The target is an alcohol dehydrogenase catalytic domain-containing protein from Actinomycetes.

Target sequence: MRAVRNSDQGILVTEVDELNGPGVRLSVASVGICGTDVNFAAGGVQGYTYGHEFAGTAADGRSYAVEPTVHCGECGQCRAGHVQRCGAAEQGTLGIFRDGGMCDAMTVPESMLVRLPTGLDVRDACLVEPASVAGHGVRSAALETGERVAVVGGGSVGLLAAAAARQRGFEVDVEVRHRHQRIAAERLEAGTAAGAYDVVIDAAGSEAGLTRCAELARPGGRVVLLGVYQHTVPIPGIVSLLRTRI

Starting minibinder sequence: DIEKIMEEAEEEAKKALKNKDKKKLAKAKDKLVDKLDEKKKEENPAQIKAIEGAQQLWFILKWFS

Modelled complex:
Amino acid sequence: MRAVRNSDQGILVTEVDELNGPGVRLSVASVGICGTDVNFAAGGVQGYTYGHEFAGTAADGRSYAVEPTVHCGECGQCRAGHVQRCGAAEQGTLGIFRDGGMCDAMTVPESMLVRLPTGLDVRDACLVEPASVAGHGVRSAALETGERVAVVGGGSVGLLAAAAARQRGFEVDVEVRHRHQRIAAERLEAGTAAGAYDVVIDAAGSEAGLTRCAELARPGGRVVLLGVYQHTVPIPGIVSLLRTRI
Amino acid sequence: DIEKIMEEAEEEAKKALKNKDKKKLAKAKDKLVDKLDEKKKEENPAQIKAIEGAQQLWFILKWFS
């Protein structure tokens, strides 16, 4: 089967054997690419199939997104919702130093499958994981009517957080670093971050991003860290690398 | 039954999404969250949270499409 892997010649589509194991075989339909993947590819990180945001269809015709953090679903940490602290989570995250979903097919444990809404196209469902982070973060921010909201970071989590807040009726500004992120923010009717905000959502996951959040927050304002509401990939910087046991 | 909870939430959300009614959509989301929170004590909380994220994505994509 085809898989996307890094090499001494860069990123290549490579023929690999399909790994057998316990779980459900998915024919992969969509894969997200995030800043961590781009940085690791540029840094020559190899030895596994890339892709930690993916979705596919099982043999029974049902479609699933995948929670990429390896976990058992049964231990005290998993039952408390802290899957990154599962004893099995020492096996890491699919697509980060471990074979991921940027391939034709992947066998995934049932505990890591996410059932999709009937109307959600599986080709968009690679966004389920970042949408979960964003939706939870916005809900936990406890936004109040009239508050000015900014989001720092124009990746999938940041844009989905802006969308979730917009959908709740808030005006939202987004600070992005790239033109394609600016275009996406404009499609969400989100403005450019300028001035001072009651609530700043950190979706950048970097020291520079956190510093920028502090600058945008008004005196007495608050910063919401999306990585704090997820204990996995959404904080790609130093904390994420330290937590994956590299 | 988690599937029945999801189906009921989807039906309620369709009505709100058709007219972009923010109040009805917020009510459907709150009702979904409340029902899923009851299931977290009986089921895998991480998987329930991820199912909630899948519904949130569907709401967003329909709202801004």

All structures and outcomes here are computed predictions, and none has been confirmed by experiment.

## Round 1: E10F

It seems from the prediction that the E10F variant binds the target less strongly than the starting design. In the binder's first helix, Glu10 rests against target Pro117 and hydrogen-bonds to the backbone of target Thr118. A phenylalanine side chain cannot make that bond, which may explain the loss, though the variant cannot be placed reliably. The starting design remains the current lead.

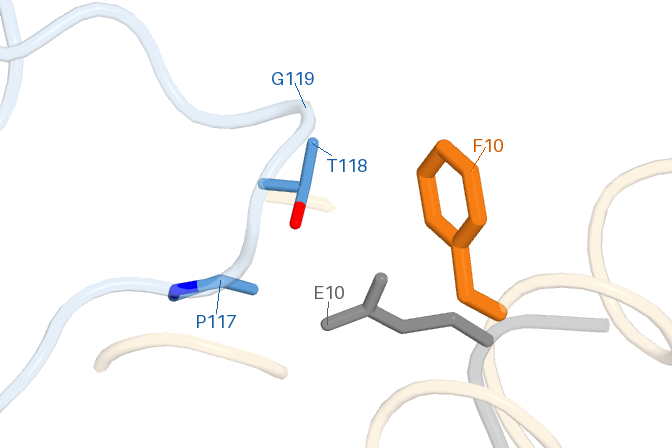
E10F near target Pro117, Thr118 and Gly119, with the old side chain gray, the new one orange and target residues blue. These views use one predicted model apiece and draw its polar contacts as dashes; some don't hold up in repeat predictions, and the text doesn't count them.

## Round 2: N44M+F64M

The computed verdict on N44M+F64M is reduced binding. Binder Asn44, in a loop, only grazes the target, whereas Phe64, in the binder's third helix, lies against target Ala163 and Leu188. Losing the ring could matter, but the variant's placement is uncertain and the two effects cannot be separated.

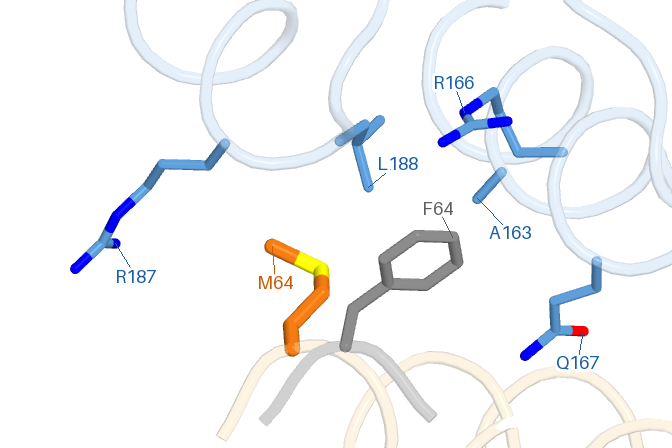
F64M near target Ala163, Arg166 and Leu188.

## Round 3: E10P

If we introduce E10P, we can expect looser binding. No dependable bound structure emerges. Like phenylalanine, proline cannot replace the glutamate's hydrogen bond to target Thr118, suggesting a shared cause, and it may also distort the binder's first helix.

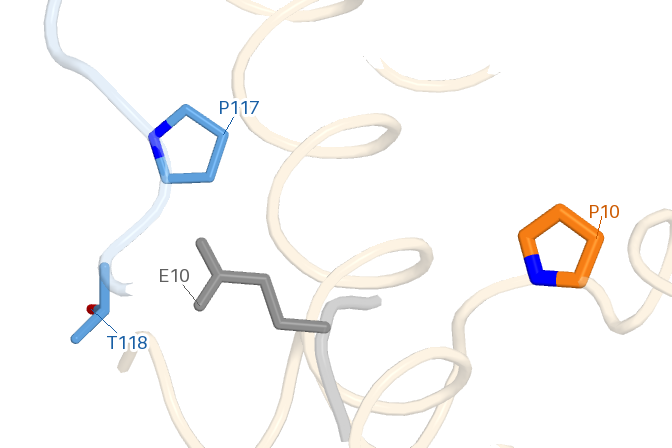
E10P laid onto the earlier design's pose, beside target Pro117 and Thr118.

## Round 4: P45Y+G53L

Once P45Y+G53L is made, the binder is predicted to grip the target more loosely than the current lead does. In its third helix, Pro45 touches target Arg79, and Gly53 brushes target Val128, Ala131 and Ser132. Added bulk might keep this helix from settling, but the new contacts are unclear and neither mutation can be blamed alone.

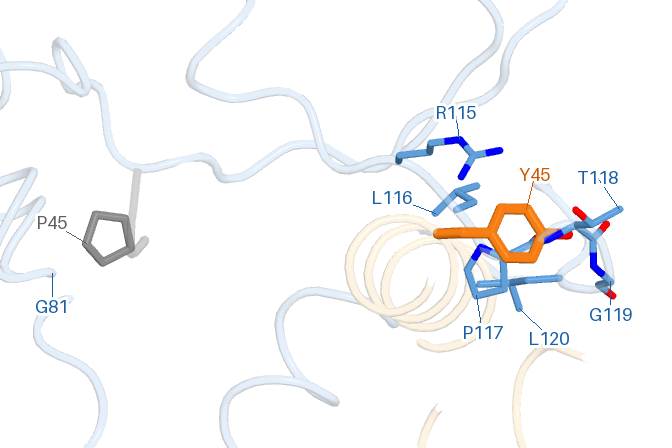
P45Y laid onto the earlier design's pose, with target Gly81 and Arg115 through Leu120.

## Round 5: M6D

The M6D variant's affinity for the target is estimated to be lower than that of the current lead. Met6, in the binder's first helix, lies along target Arg115, Leu116 and Pro117. Short, charged aspartate probably covers this stretch poorly despite the nearby arginine, although the variant's position is unresolved.

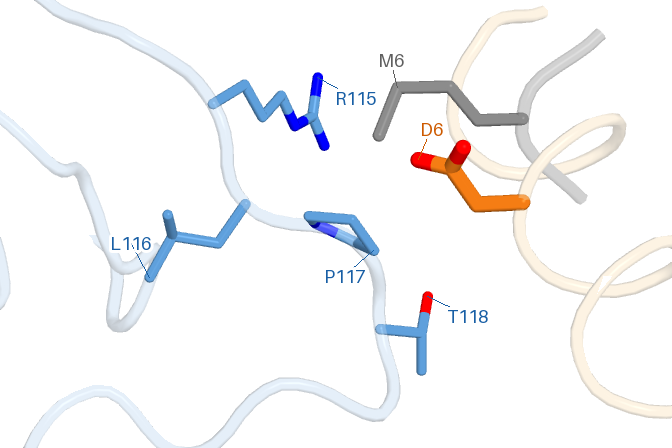
M6D beside target Arg115, Leu116 and Pro117.

## Round 6: Q55Y

The Q55Y variant seems, as modelled, to bind more strongly than the current lead. Gln55, in the binder's third helix, touches target Pro117, and tyrosine keeps that contact. Aromatic rings often stack well on proline, a plausible source of the gain. Binder Glu10 also adds a hydrogen bond to target Thr118. Q55Y is carried forward.

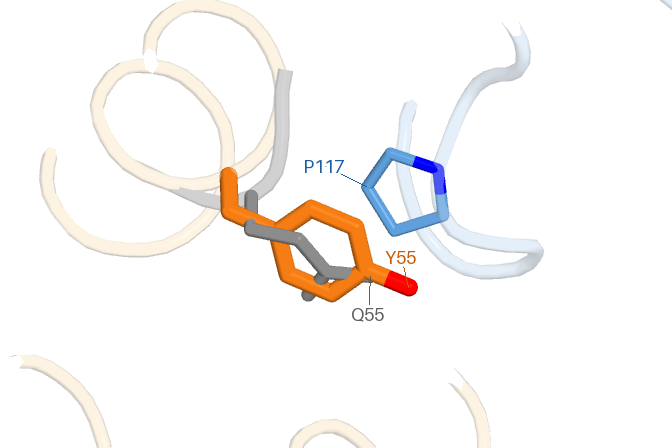
Q55Y beside target Pro117.

## Round 7: K49W

The predicted verdict on K49W is improved binding. Lys49, in the binder's third helix, makes a backbone hydrogen bond to target Ser132. Tryptophan keeps it, adds a side-chain bond to that serine and leans on target His136, so its broad ring appears to fit this surface better. Meanwhile, binder Glu52 trades its salt bridge with target Arg139 for packing and hydrogen bonding with target His136. K49W joins the current lead.

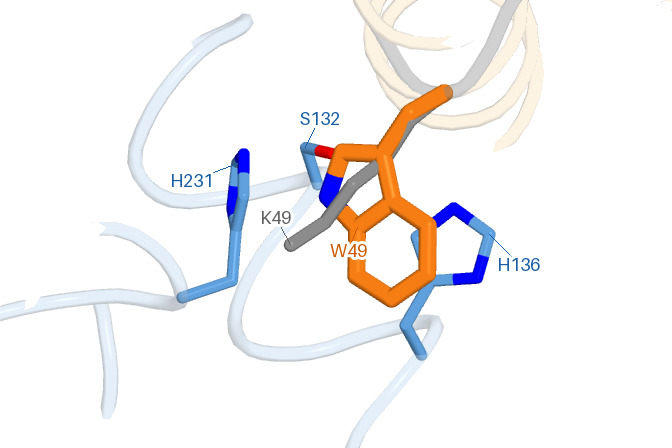
K49W with target Ser132, His136 and His231.

## Round 8: A54R

If we introduce A54R, the prediction is much looser binding. Ala54, in the binder's third helix, sits against target Val128. A long, charged arginine probably has no room at this nonpolar spot, though there is no trustworthy bound structure to show it. Alanine stays.

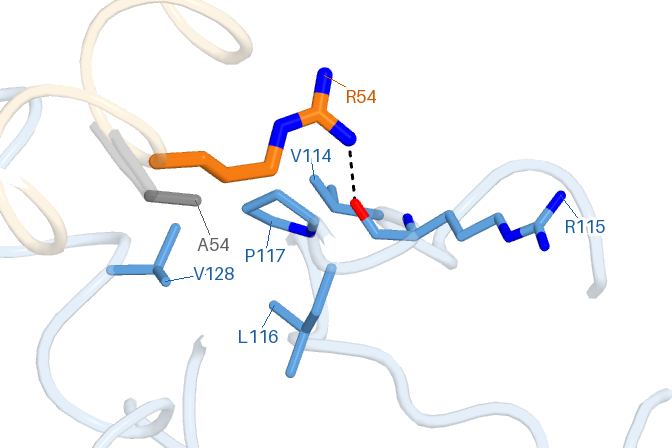
A54R among target Val114, Leu116, Pro117 and Val128.

## Round 9: E3H

Once E3H is made, the binder is expected to hold the target more loosely than the current lead does. Glu3, in its first helix, lies against target Arg115 and forms a salt bridge with it. Histidine, usually neutral, offers only a hydrogen bond. The lost charge pairing likely matters, even though binder Glu52 regains its bridge to target Arg139. The mutation is dropped.

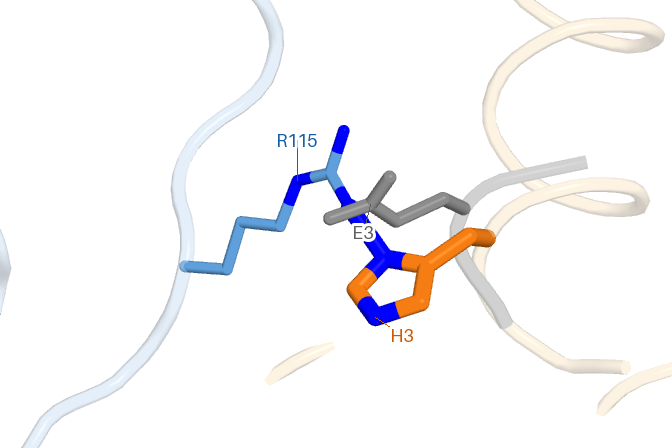
E3H beside target Arg115.

## Round 10: K22P

The K22P variant's affinity is estimated to exceed that of the current lead. Lys22, in the binder's second helix, puts a positive charge near target Arg166. Proline removes that charge and nestles against target Arg168 and Gly169. Reduced repulsion and new packing plausibly outweigh the loss of binder Trp49's hydrogen bonds to target Ser132. K22P is kept.

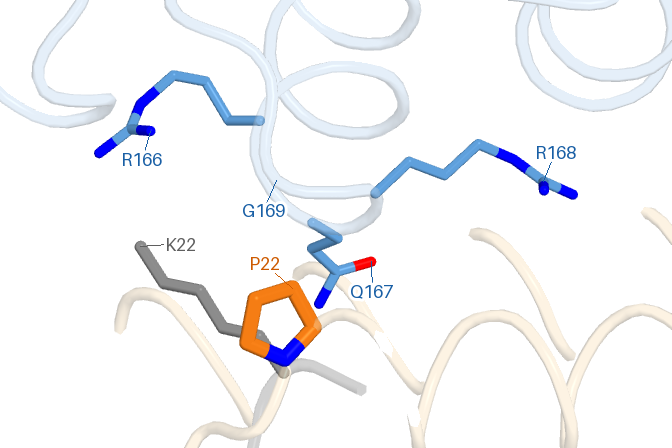
K22P near target Arg166, Arg168 and Gly169.

## Round 11: Q56L

It seems from the modelling that the Q56L variant binds far less strongly than the current lead. Gln56, in the binder's third helix, touches target Gly135 and hydrogen-bonds to target Gln167. Leucine meets target Ala164 instead, and binder Pro22 loses its packing against the target. The polar amide may therefore help anchor this whole region, and glutamine stays.

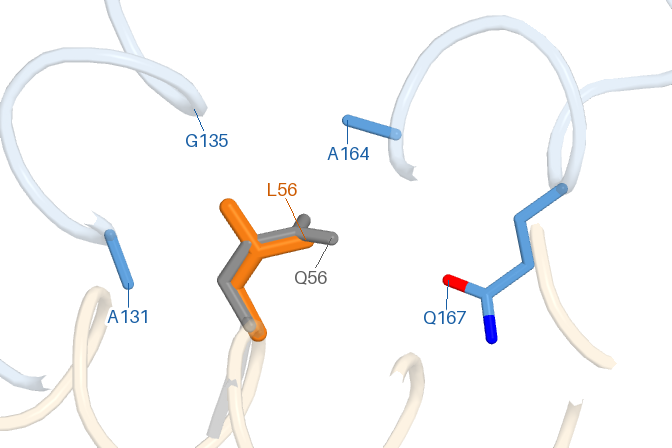
Q56L among target Gly135, Ala164 and Gln167.

## Round 12: A54I

The computed verdict on A54I is sharply reduced binding. Where binder Ala54 touches target Val128, isoleucine also reaches target Val114, Leu116 and Pro117. However, binder Ile2 and Met6 lose contact with target Arg115, and binder Glu10 loses its bond to the backbone of target Thr118. Together with A54R, this suggests that bulk here disturbs how the binder sits, even when it adds local contacts.

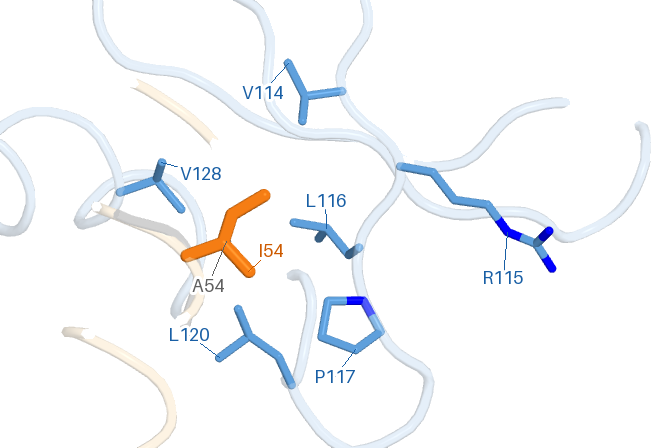
A54I among target Val114, Leu116, Pro117 and Val128.

## Round 13: F64A

If we introduce F64A, we can expect looser binding. Binder Phe64 covers target Ala163 and Leu188, while alanine makes no lasting contact. Its methyl group is probably too short to reach this hydrophobic patch.

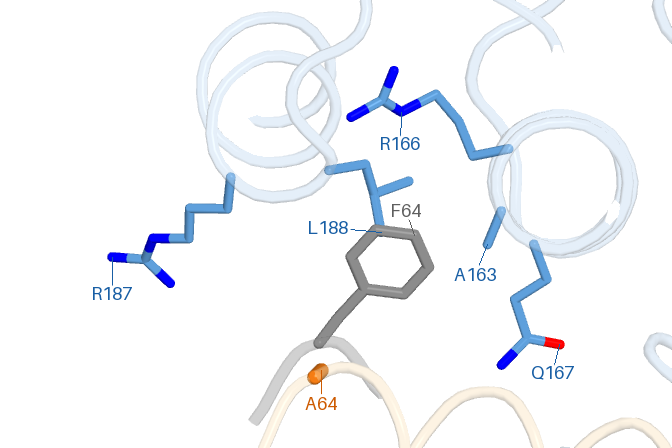
F64A near target Ala163, Arg166 and Leu188.

## Round 14: F64E

Once F64E is made, the binder's predicted grip is looser than the current lead's. Glutamate still reaches target Leu188 but loses target Ala163, and it forms no salt bridge with the nearby arginines. As with alanine, the likely cost is the missing hydrophobic ring. Phenylalanine stays.

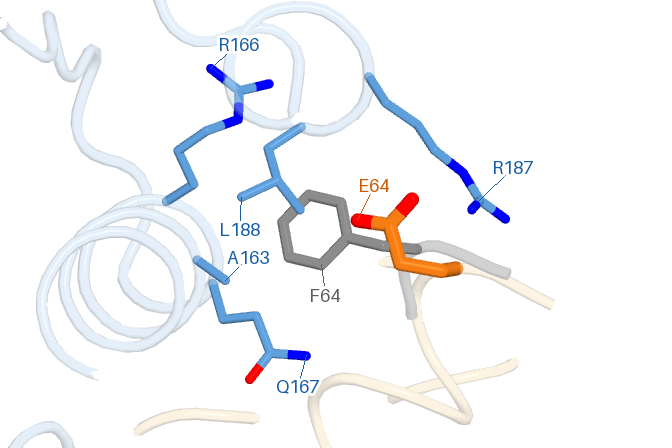
F64E near target Ala163, Arg166, Arg187 and Leu188.

## Round 15: K29Y+L57I

The K29Y+L57I variant's affinity is estimated to be higher than that of the current lead. In the binder's second helix, Lys29 touches and hydrogen-bonds to target Gln167, whereas tyrosine lies against target Arg139. In the third helix, binder Leu57 contacts target Leu120, Leu127 and Val128, and isoleucine exchanges the first of these for target Ala131. Binder Trp49 also gains a hydrogen bond to target Glu129.

An aromatic ring may suit the arginine-rich surface better than lysine, and isoleucine may fit the nonpolar patch well, but neither mutation is tested alone. Both are kept.

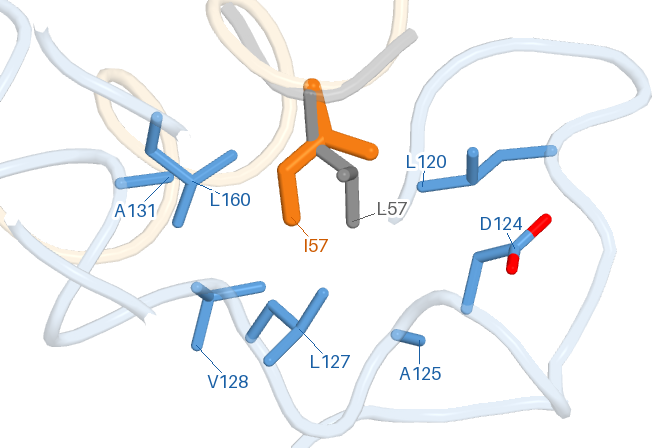
L57I among target Leu120, Leu127, Val128 and Ala131.

## The resulting design

The best design is K22P+K29Y+K49W+Q55Y+L57I. It is predicted to bind far better than the starting design, with a confidently modelled interface.

Final sequence: DIEKIMEEAEEEAKKALKNKDPKKLAKAYDKLVDKLDEKKKEENPAQIWAIEGAYQIWFILKWFS

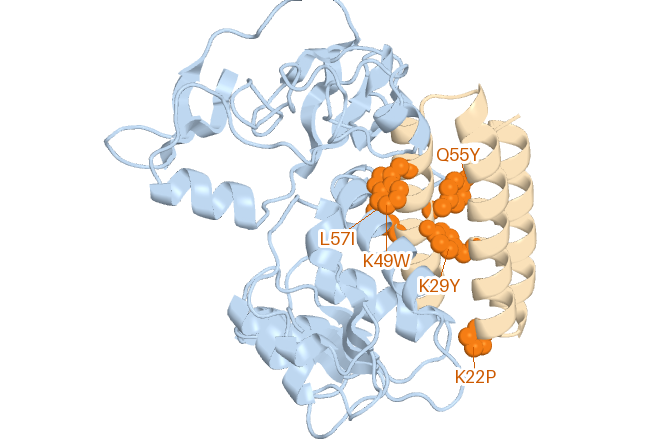
The final complex, with the target pale blue, the binder pale orange and the mutated side chains as orange spheres.

## What this target wants

The predictions favor a helix that lays hydrophobic side chains across the target: binder Ile57 on target Leu127, Val128 and Ala131, and binder Ile60 on target Ala163 and Ala164. They also favor aromatic rings along it, with binder Trp49 at target His136, binder Tyr55 at target Pro117, and binder Phe64 at target Ala163 and Leu188.

Around this core, they favor hydrogen bonds from binder Gln56 to target Gln167 and from binder Glu10 to target Thr118. Near target Arg115, the binder fares better with nonpolar Met6 and acidic Glu3, although the latter's salt bridge is absent from the final model. Facing target Arg139, Arg166 and Arg168, neutral or acidic side chains appear suitable, as in binder Pro22, Tyr29, Asp30 and Asp34.

Above all, the predictions argue against enlarging binder Ala54 or making binder Gln56 nonpolar. They also discourage a positive charge at binder position 22, a negative one at 6, a nonpolar residue at 10 and loss of the ring at 64.